Q: The target is the Piso0_001885 protein from Pichia sorbitophila. What are the two sequences?

A: Every structure and binding effect discussed here is computed, not measured at the bench.
Target sequence: MTVTSSFINDTKNETIIERRINDFGKKDLDQLRELFLEYSKELGIDLSFQGFQEECDNILSKYSPAVGGDAILLYDCAEAAGCVALRKIDHDTCEMKRLYVRNKFRSKKFGFQLASSIIKIAKELGYKSLKLDTLSSMTSAVRLYKSLGFCATDPYIYNPIETAEFYKLKL
Starting nanobody, numbered sequentially along the chain: DVQLQASGGGSVQAGGSLRLSCVASQNVSDFLNLGWYRQVPGSQRERVALILPEYIWYAGSVEGRFTISRDNAKNSIYLQMNNLKPEDSAVYYCRAIDNDEYWGQGTQVTVSS

Backbone model:
């Protein structure tokens, strides 16, 4: 007996696509900027100490692959679902920034997918360590980083927030 | 709707040069992202050189040998390829992206030892 209805349902409709900044068009750039703004609002913290407004106005240069950065925009069925970015700190060290998944898309492991993808890019670019800062209150993010092999490390960048935590992954 | 016409491919000995051209049916200044890609049969297309508003990018394998440029008056982008190597042999495609993605038809580059 054939399972024709199962065949039809199982083979269609779900397209998960990661677009890297070197492949961005204007729509992709606008979507990434929107996700950065949503990230900031959800965090509820003034990010001016990082130059966040200037970052949003200059995403292409801030995360330029020509100077050792990158960014990923994830689409689920043509809808922007999440993002992550990478920037160079020095010859051996890079930083993961702005890992964010829209609330509607949580529970699909897109945070793990995005973080895993940016780690792969960091390795391809020849970095030896990948760092990030986060807040202790972001327990789901911290669990994710630990599951990927990140370990606590000393502060490597100015962050005035008392609950800031710093993590490092050897690449 | 947007058409890209690639040309300038051919056969050349290792160490030689070629210049690829891609003419667009509308102003190239209308696109955020302009670039050249290449593909060897059986492989995925790979990025070669890109122009975006705030940077120009080259693949590591071609940096220092290839130069991407554009001429807005001629609605064209170019790829100057110097010191060509056999591993540069591929079909080269131009690409333009704004809200939609457009590809040229490709032009074959063959580099002999």
């Amino acid at each position: 007996m054939t399972v024709t209805s199962s065949f039809i349902n199982d083979t269609k409709n779900e397209t998960i696509i990661e677009r890297r900044i070197n492949d961005f068009g204007k729509k992709d750039l606008d979507q990434l900027r929107e996700l950065f703004l949503e990230y900031s609002k959800e965090l509820g913290i003034d990010l001016s100490f990082q130059g966040f407004q200037e970052e949003c106005d200059n995403i292409l240069s801030k995360y330029s692959p020509a100077v050792g950065g990158d960014a990923i925009l994830l689409y689920d069925c043509a809808e922007a679902a999440g993002c992550v970015a990478l920037r160079k700190i020095d010859h051996d060290t890079c930083e993961m920034k702005r890992l964010y998944v829209r609330n509607k898309f949580r529970s699909k492991k897109f945070g793990f997918q995005l973080a895993s993808s940016i780690i792969k890019i960091a390795k391809e670019l020849g970095y030896k360590s990948l760092k990030l800062d986060t807040l202790s209150s972001m327990t789901s993010a911290v669990r994710l980083y630990k599951s990927l092999g990140f370990c606590a490390t000393d502060p490597y960048i100015y962050n005035p927030i008392e609950t800031a935590e710093f993590y490092k992954l050897k690449l | 709707d947007v058409q890209l016409q690639a040309s300038g491919g051919g056969s050349v000995q290792a160490g030689g040069s070629l210049r690829l051209s891609c003419v667009a049916s509308q102003n190239v200044s209308d696109f955020l992202n302009l670039g050249w890609y290449r593909q060897v049969p059986g492989s995925q297309r790979e990025r070669v050189a890109l122009i975006l508003p705030e940077y120009i990018w080259y693949a590591g394998s071609v940096e220092g040998r290839f130069t991407i440029s554009r001429d807005n008056a001629k609605n064209s982008i170019y790829l100057q390829m110097n010191n060509l190597k056999p591993e540069d042999s591929a079909v080269y495609y131009c690409r333009a992206i704004d809200n939609d993605e457009y590809w040229g038809q490709g032009t074959q580059v063959t580099v002999s030892s």

Q: The starting nanobody is the first template. What happens with the mutant Leu52→Gln/Tyr55→Phe/Asn99→Tyr?

A: Computed binding goes down sharply, so the template stays. In the template, binder Leu52 (CDR2) rests on target Leu60, while Tyr55 (CDR2) hydrogen-bonds to target Asn22 and covers Leu60, Ser64, Pro65 and Ala66. Gln52 instead hydrogen-bonds to the backbone of target Ile21, and Phe55 keeps only Ser64 and Ala66. Tyr99 (CDR3) gains packing on target Lys26 and Lys27 and a hydrogen bond to Asp30. Those gains don't rescue the mutant. Losing greasy contact and the tyrosine hydroxyl in CDR2 is a plausible reason, but the three mutations can't be separated.

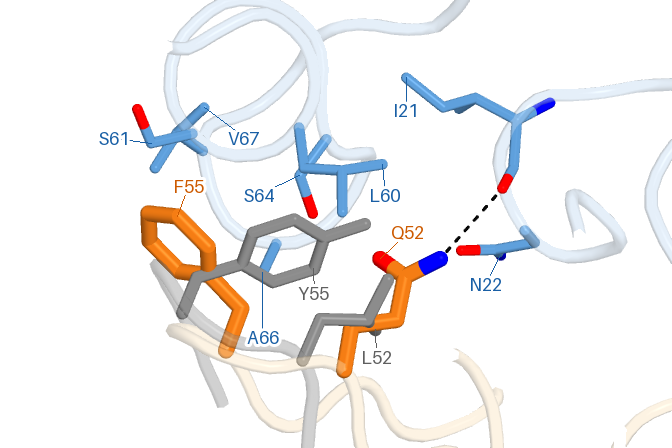
Leu52→Gln and Tyr55→Phe near target Ile21, Asn22, Leu60 and Ala66, with old side chains gray, new ones orange and target residues blue. Only one of the repeated predictions is pictured each time, with dashes for its possible hydrogen bonds; a bond that most other predictions lack is treated as absent in the text.

Q: On the same template, what does Asp98→Glu do in CDR3?

A: It is predicted to weaken binding, and the template is kept. Asp98 pairs with target Lys26 backbone to backbone. Glu98 keeps that pairing and adds side-chain packing on Lys26, yet binder Glu101 loses its salt bridge with target Arg19. The longer acid may disturb its surroundings, and the lost salt bridge is the only visible cost.

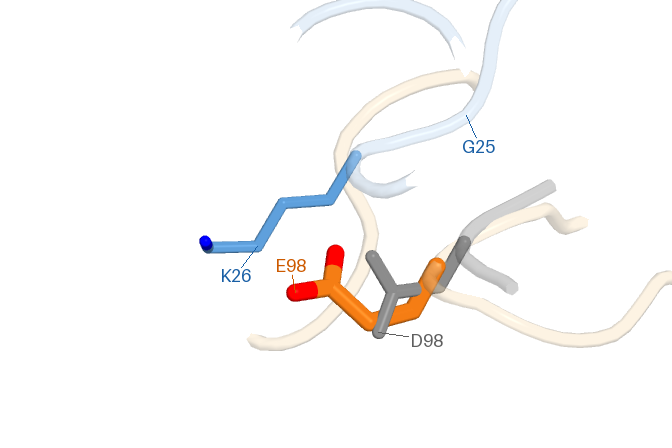
Asp98→Glu beside target Gly25 and Lys26.

Q: Next is Asn33→Phe/Glu54→Phe/Tyr55→Asn. How does this mutant compare?

A: Predicted binding is greatly reduced, and the template doesn't change. Before the mutations, the side chain of Asn33 (CDR1) hydrogen-bonds to the backbone of target Asn22 and Phe24, Glu54 (CDR2) hydrogen-bonds to Ser61, and Tyr55 covers the patch around Leu60 to Ala66. The model finds no trustworthy placement for the mutant, so its new contacts can't be read. One likely factor is that polar partners at 33 and 54 and a broad aromatic at 55 all disappear together.

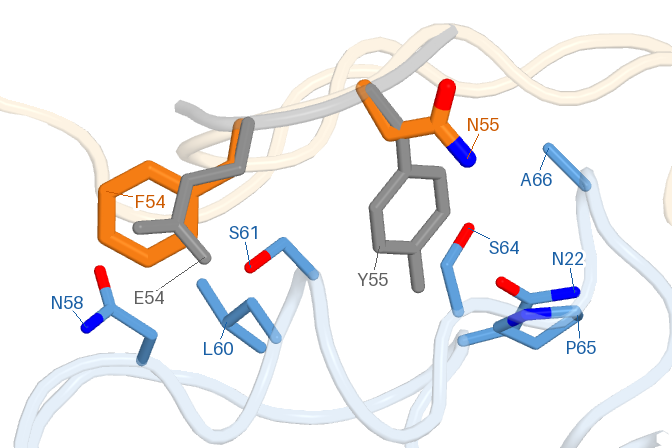
Tyr55→Asn and Glu54→Phe laid onto the earlier pose, near target Asn22, Asn58, Leu60 and Ser61.

Q: What if Glu54→Lys is made alone?

A: Computed binding goes down, and the template stands. Glu54 packs on target Leu60 and Ser61 and hydrogen-bonds to Ser61, both side chain and backbone. Lys54 gives all that up for one hydrogen bond to target Asn58, and neighbouring Tyr55 loses Pro65. Swapping an acid for a base probably costs the Ser61 pairing without an equal return.

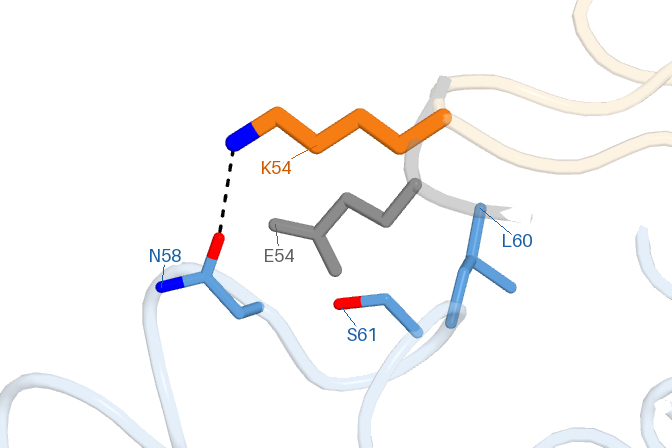
Glu54→Lys near target Asn58, Leu60 and Ser61.

Q: And Val28→Ile/Trp57→His/Ile97→Asn, which touches all three CDRs?

A: This mutant is predicted to bind less well than the template, which remains in place. Residue 28 (CDR1) has no steady target contact before or after. Trp57 (CDR2) leaves target Pro65, and His57 packs on and hydrogen-bonds to Asn22. Asn97 (CDR3) keeps target Gly25 and trades packing on Asp23 for a hydrogen bond to its backbone. The whole pose shifts: Leu52 loses Leu60 and Glu54 loses its Ser61 hydrogen bonds. Putting polar groups where greasy ones sat may contribute, but no single mutation can be blamed.

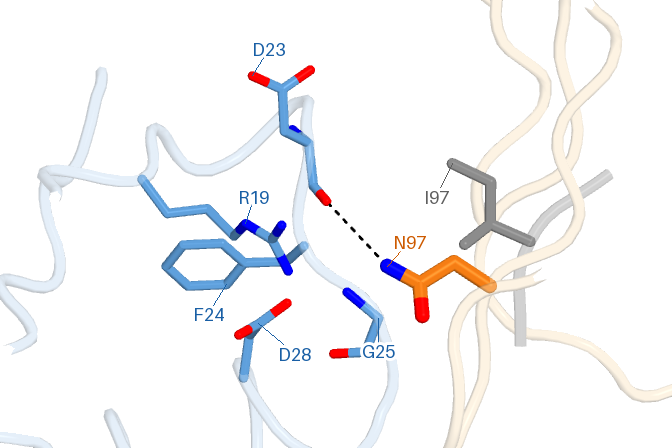
Ile97→Asn near target Asp23, Phe24 and Gly25.

Q: How about Val28→Ile/Ile97→Lys/Asn99→Asp?

A: Computed binding falls steeply, leaving the template as it was. Ile97 had packed on target Asp23 and Gly25, while Asn99 (CDR3) only brushed Lys26 and Lys27. No reliable pose emerges for the mutant, so the contacts can't show why. A long charged lysine replacing a greasy side chain at 97 is one suspect, though the mutations came as a set.

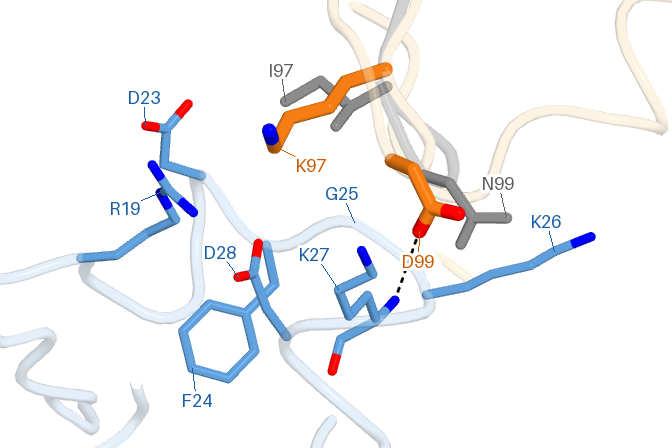
Ile97→Lys and Asn99→Asp near target Asp23, Gly25, Lys26 and Lys27.

Q: Does the template tolerate Tyr55→Leu by itself?

A: No: the predicted loss is large, and Tyr55 stays. Tyrosine offers a ring that spreads over target Leu60, Ser64, Pro65 and Ala66, plus a hydrogen bond to Asn22. The modelled mutant has no dependable pose. Leucine is greasy but has neither ring nor hydroxyl, which probably explains the drop.

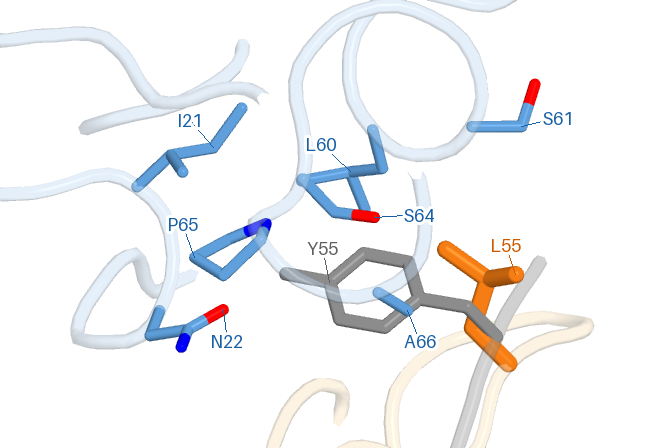
Tyr55→Leu near target Asn22, Leu60, Pro65 and Ala66.

Q: What follows from Leu32→Trp/Leu50→Thr/Trp57→Gln?

A: Predicted binding is much reduced, and the template holds. Trp32 (CDR1) keeps target Gly25, Lys26 and Leu29 and adds Phe24 and Leu60. Elsewhere, Thr50 (CDR2) hardly reaches Asn22, which Leu50 had packed on, while Gln57 keeps Pro65 and adds Asn22. The pose moves, costing Glu54 contacts with Ser61 and Tyr55 its packing on Pro65. The larger ring at 32 may force that shift, but the other two mutations could share the blame.

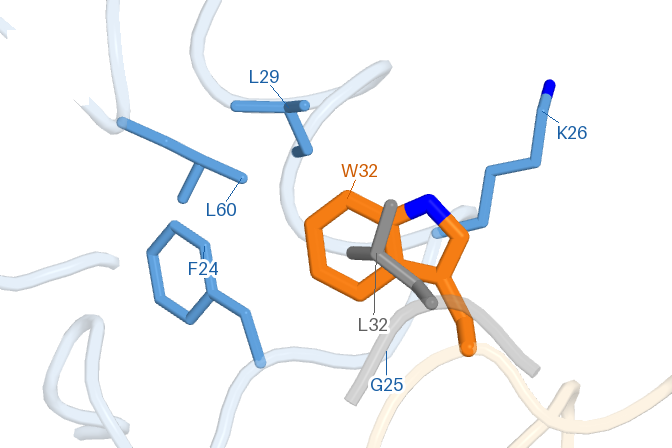
Leu32→Trp among target Phe24, Gly25, Lys26, Leu29 and Leu60.

Q: Now Leu52→Phe/Pro53→Gly/Ile97→Val. Where does this mutant land?

A: Predicted binding is improved, and this mutant becomes the new template. Phe52 reaches target Ile21, Asn22 and Phe24 as well as Leu60. Gly53 (CDR2) has only slight contact with Leu60, which Pro53 had packed on, and Val97 keeps Gly25 but not Asp23. Binder Arg95 (CDR3) now packs on Asp23 and hydrogen-bonds to its backbone, and Tyr55 gains Val67, while Glu54 loses Ser61 altogether. A slimmer CDR2 and CDR3 may let the binder settle differently, but the gain belongs to the set.

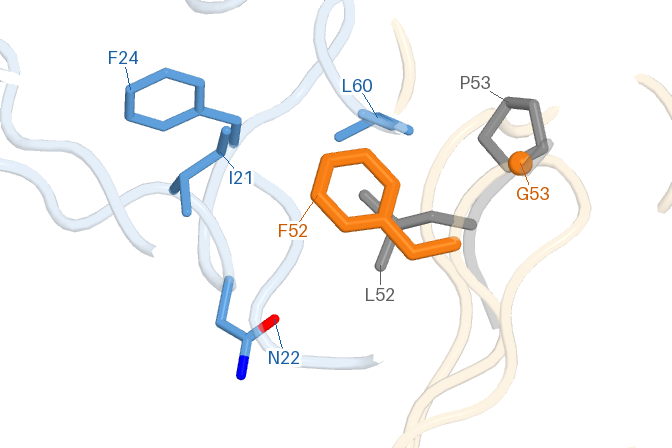
Leu52→Phe and Pro53→Gly near target Ile21, Asn22, Phe24 and Leu60.

Q: On this new template, what does Asn99→Asp do?

A: Predicted binding is essentially unchanged, so the mutation isn't carried forward. Both Asn99 and Asp99 pack on target Lys27. An acid near a lysine might be expected to help, but no salt bridge appears in the model, which fits the flat result.

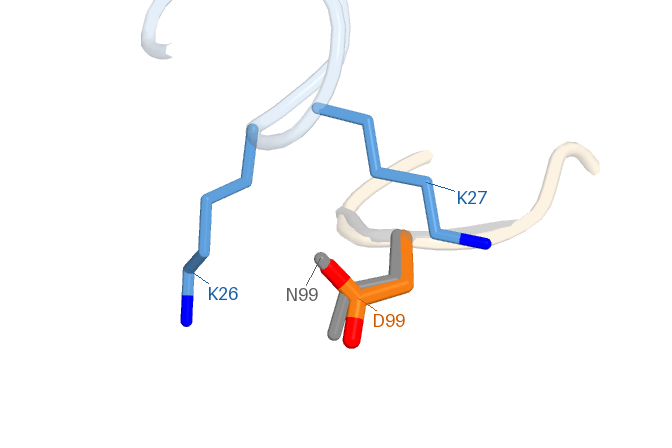
Asn99→Asp near target Lys26 and Lys27.

Q: And Asp98→Leu?

A: This one is also level with the template, which is retained. Leu98 keeps both the backbone pairing with target Lys26 and the packing on it, and Phe52 gains Leu29. The side chain's charge seems to matter little here, probably because the backbone makes the hydrogen bond.

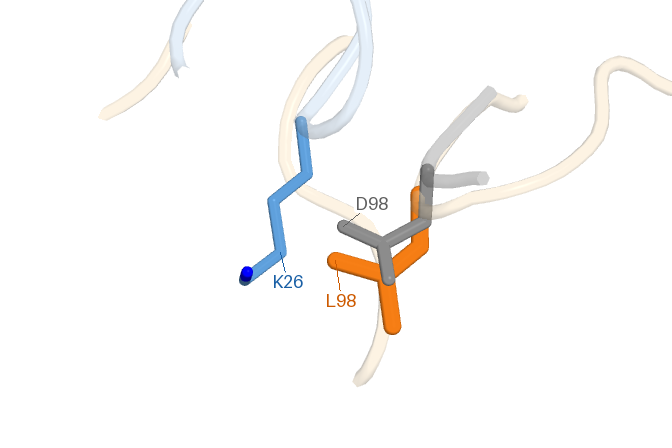
Asp98→Leu beside target Lys26.

Q: What about Glu54→Met/Tyr55→Asp/Val97→Leu?

A: The mutant is predicted to weaken binding severely, and the template is kept. In this template Glu54 merely grazes target Asn58, Tyr55 packs on Leu60, Ser61, Ala66 and Val67, and Val97 sits on Gly25. The mutant has no credible modelled pose. Placing a small, charged aspartate where a broad ring covered a mostly greasy patch is a likely contributor, though not an isolated one.

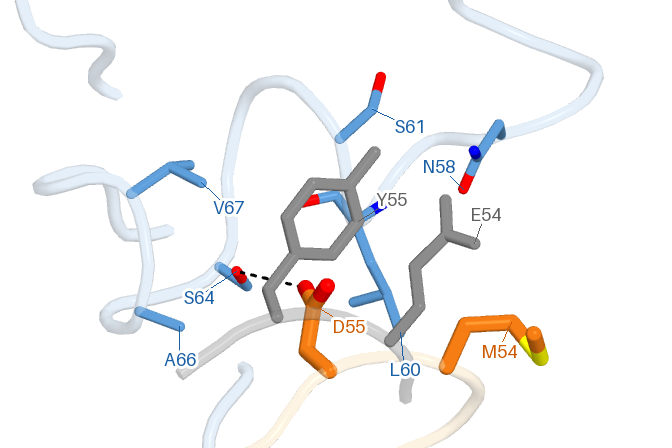
Tyr55→Asp and Glu54→Met near target Asn58, Leu60, Ala66 and Val67.

Q: Phe52→Leu puts the original residue back at 52, with Gly53 and Val97 still present. What is the effect?

A: Computed binding goes up, and this mutant becomes the template. Leu52 touches only target Ile21 and Leu60, fewer residues than Phe52. In exchange, Arg95 forms a salt bridge with target Asp23, Tyr55 gains Ser64, and binder Arg47 (framework) is no longer close to the like-charged target Arg20. Tyr37 (framework) does lose its hydrogen bond to Asp23. The smaller side chain may leave room for better charge pairing nearby.

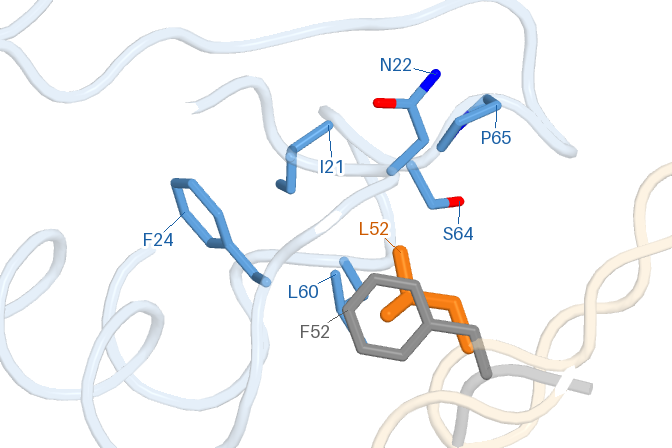
Phe52→Leu near target Ile21, Asn22, Phe24 and Leu60.

Q: With Leu52 back, how does Leu52→Ile/Gly53→Arg/Trp57→Tyr fare?

A: Predicted binding drops by a wide margin, and the template stays. Ile52 swaps target Ile21 for Asn22 and Pro65 while keeping Leu60. Arg53 packs on Leu60, Tyr57 keeps Pro65 but loses Ala66, and Tyr55 gains a hydrogen bond to Asn58. Contact is mostly rearranged, not lost, so the contacts don't explain the size of the fall. Bulk and charge at 53 are possible culprits.

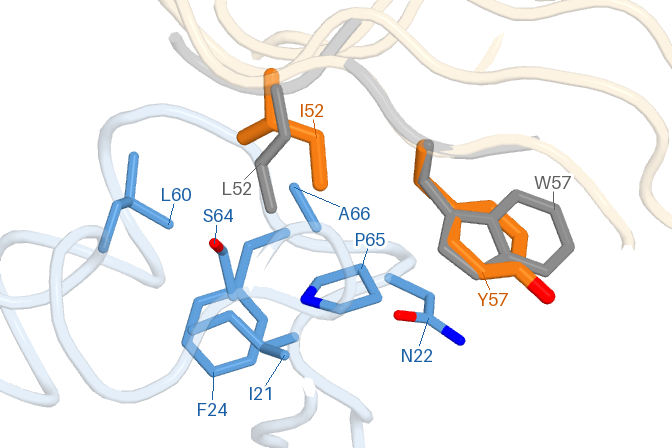
Leu52→Ile and Trp57→Tyr near target Ile21, Leu60, Pro65 and Ala66.

Q: Does Gly53→Met, a greasy side chain on its own, behave differently?

A: Predicted binding is still reduced, though less dramatically, and Gly53 is kept. Met53 packs on target Leu60, where glycine has little contact. The added contact doesn't pay; perhaps the larger side chain is hard to fit, but the contacts don't show it.

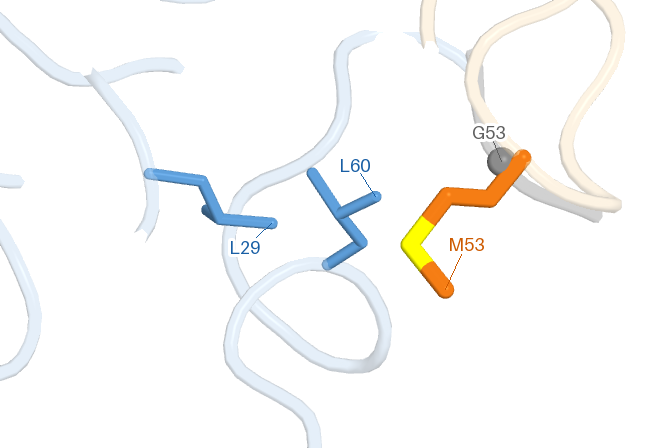
Gly53→Met near target Leu29 and Leu60.

Q: Which design is best overall, then?

A: It is the template that carries Pro53→Gly and Ile97→Val, with Leu52 as at the start. Its computed binding is far better than the starting nanobody's, and its modelled interface is confident. The two mutations were never tested apart.
Best design: DVQLQASGGGSVQAGGSLRLSCVASQNVSDFLNLGWYRQVPGSQRERVALILGEYIWYAGSVEGRFTISRDNAKNSIYLQMNNLKPEDSAVYYCRAVDNDEYWGQGTQVTVSS

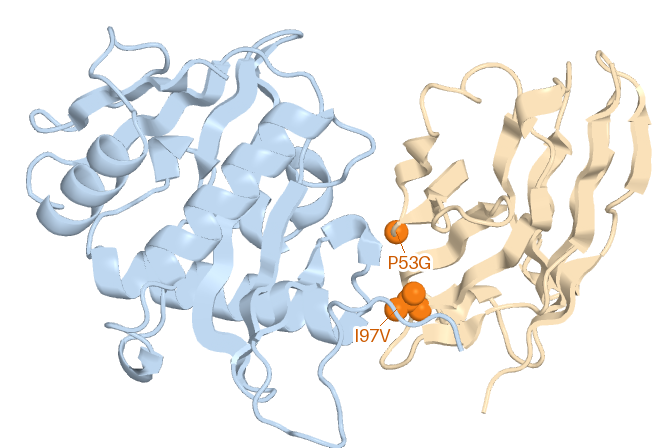
The whole complex, target pale blue and binder pale orange, with side chains that differ from the start as orange spheres.

Q: What does this target want from a binder?

A: The predictions favor a greasy CDR2 over the target's Leu60 to Val67 stretch, flanked by charge pairing at Asp23. Tyr55 is the clearest anchor: leucine alone fails badly, and every set that replaces Tyr55 also falls far. At 52, leucine is favored over phenylalanine, while glutamine and isoleucine appear only in losing sets. At 53, glycine is favored over methionine, and arginine is doubtful.

Trp57 packs on Pro65 and Ala66, and every set replacing it loses. At 97, a modest greasy residue such as valine looks suitable; sets with lysine, asparagine or leucine there lose. Arg47 and Arg95 pair with target Asp23, and the Asn33 side chain holds the backbone of Asn22 and Phe24, so keeping all three is sensible, though neither arginine was varied. Positions 98 and 99 are more forgiving, but glutamate at 98 lowered predicted binding in the starting design. Above all, avoid judging a mutation by added contact alone: Met53 gains packing and still loses.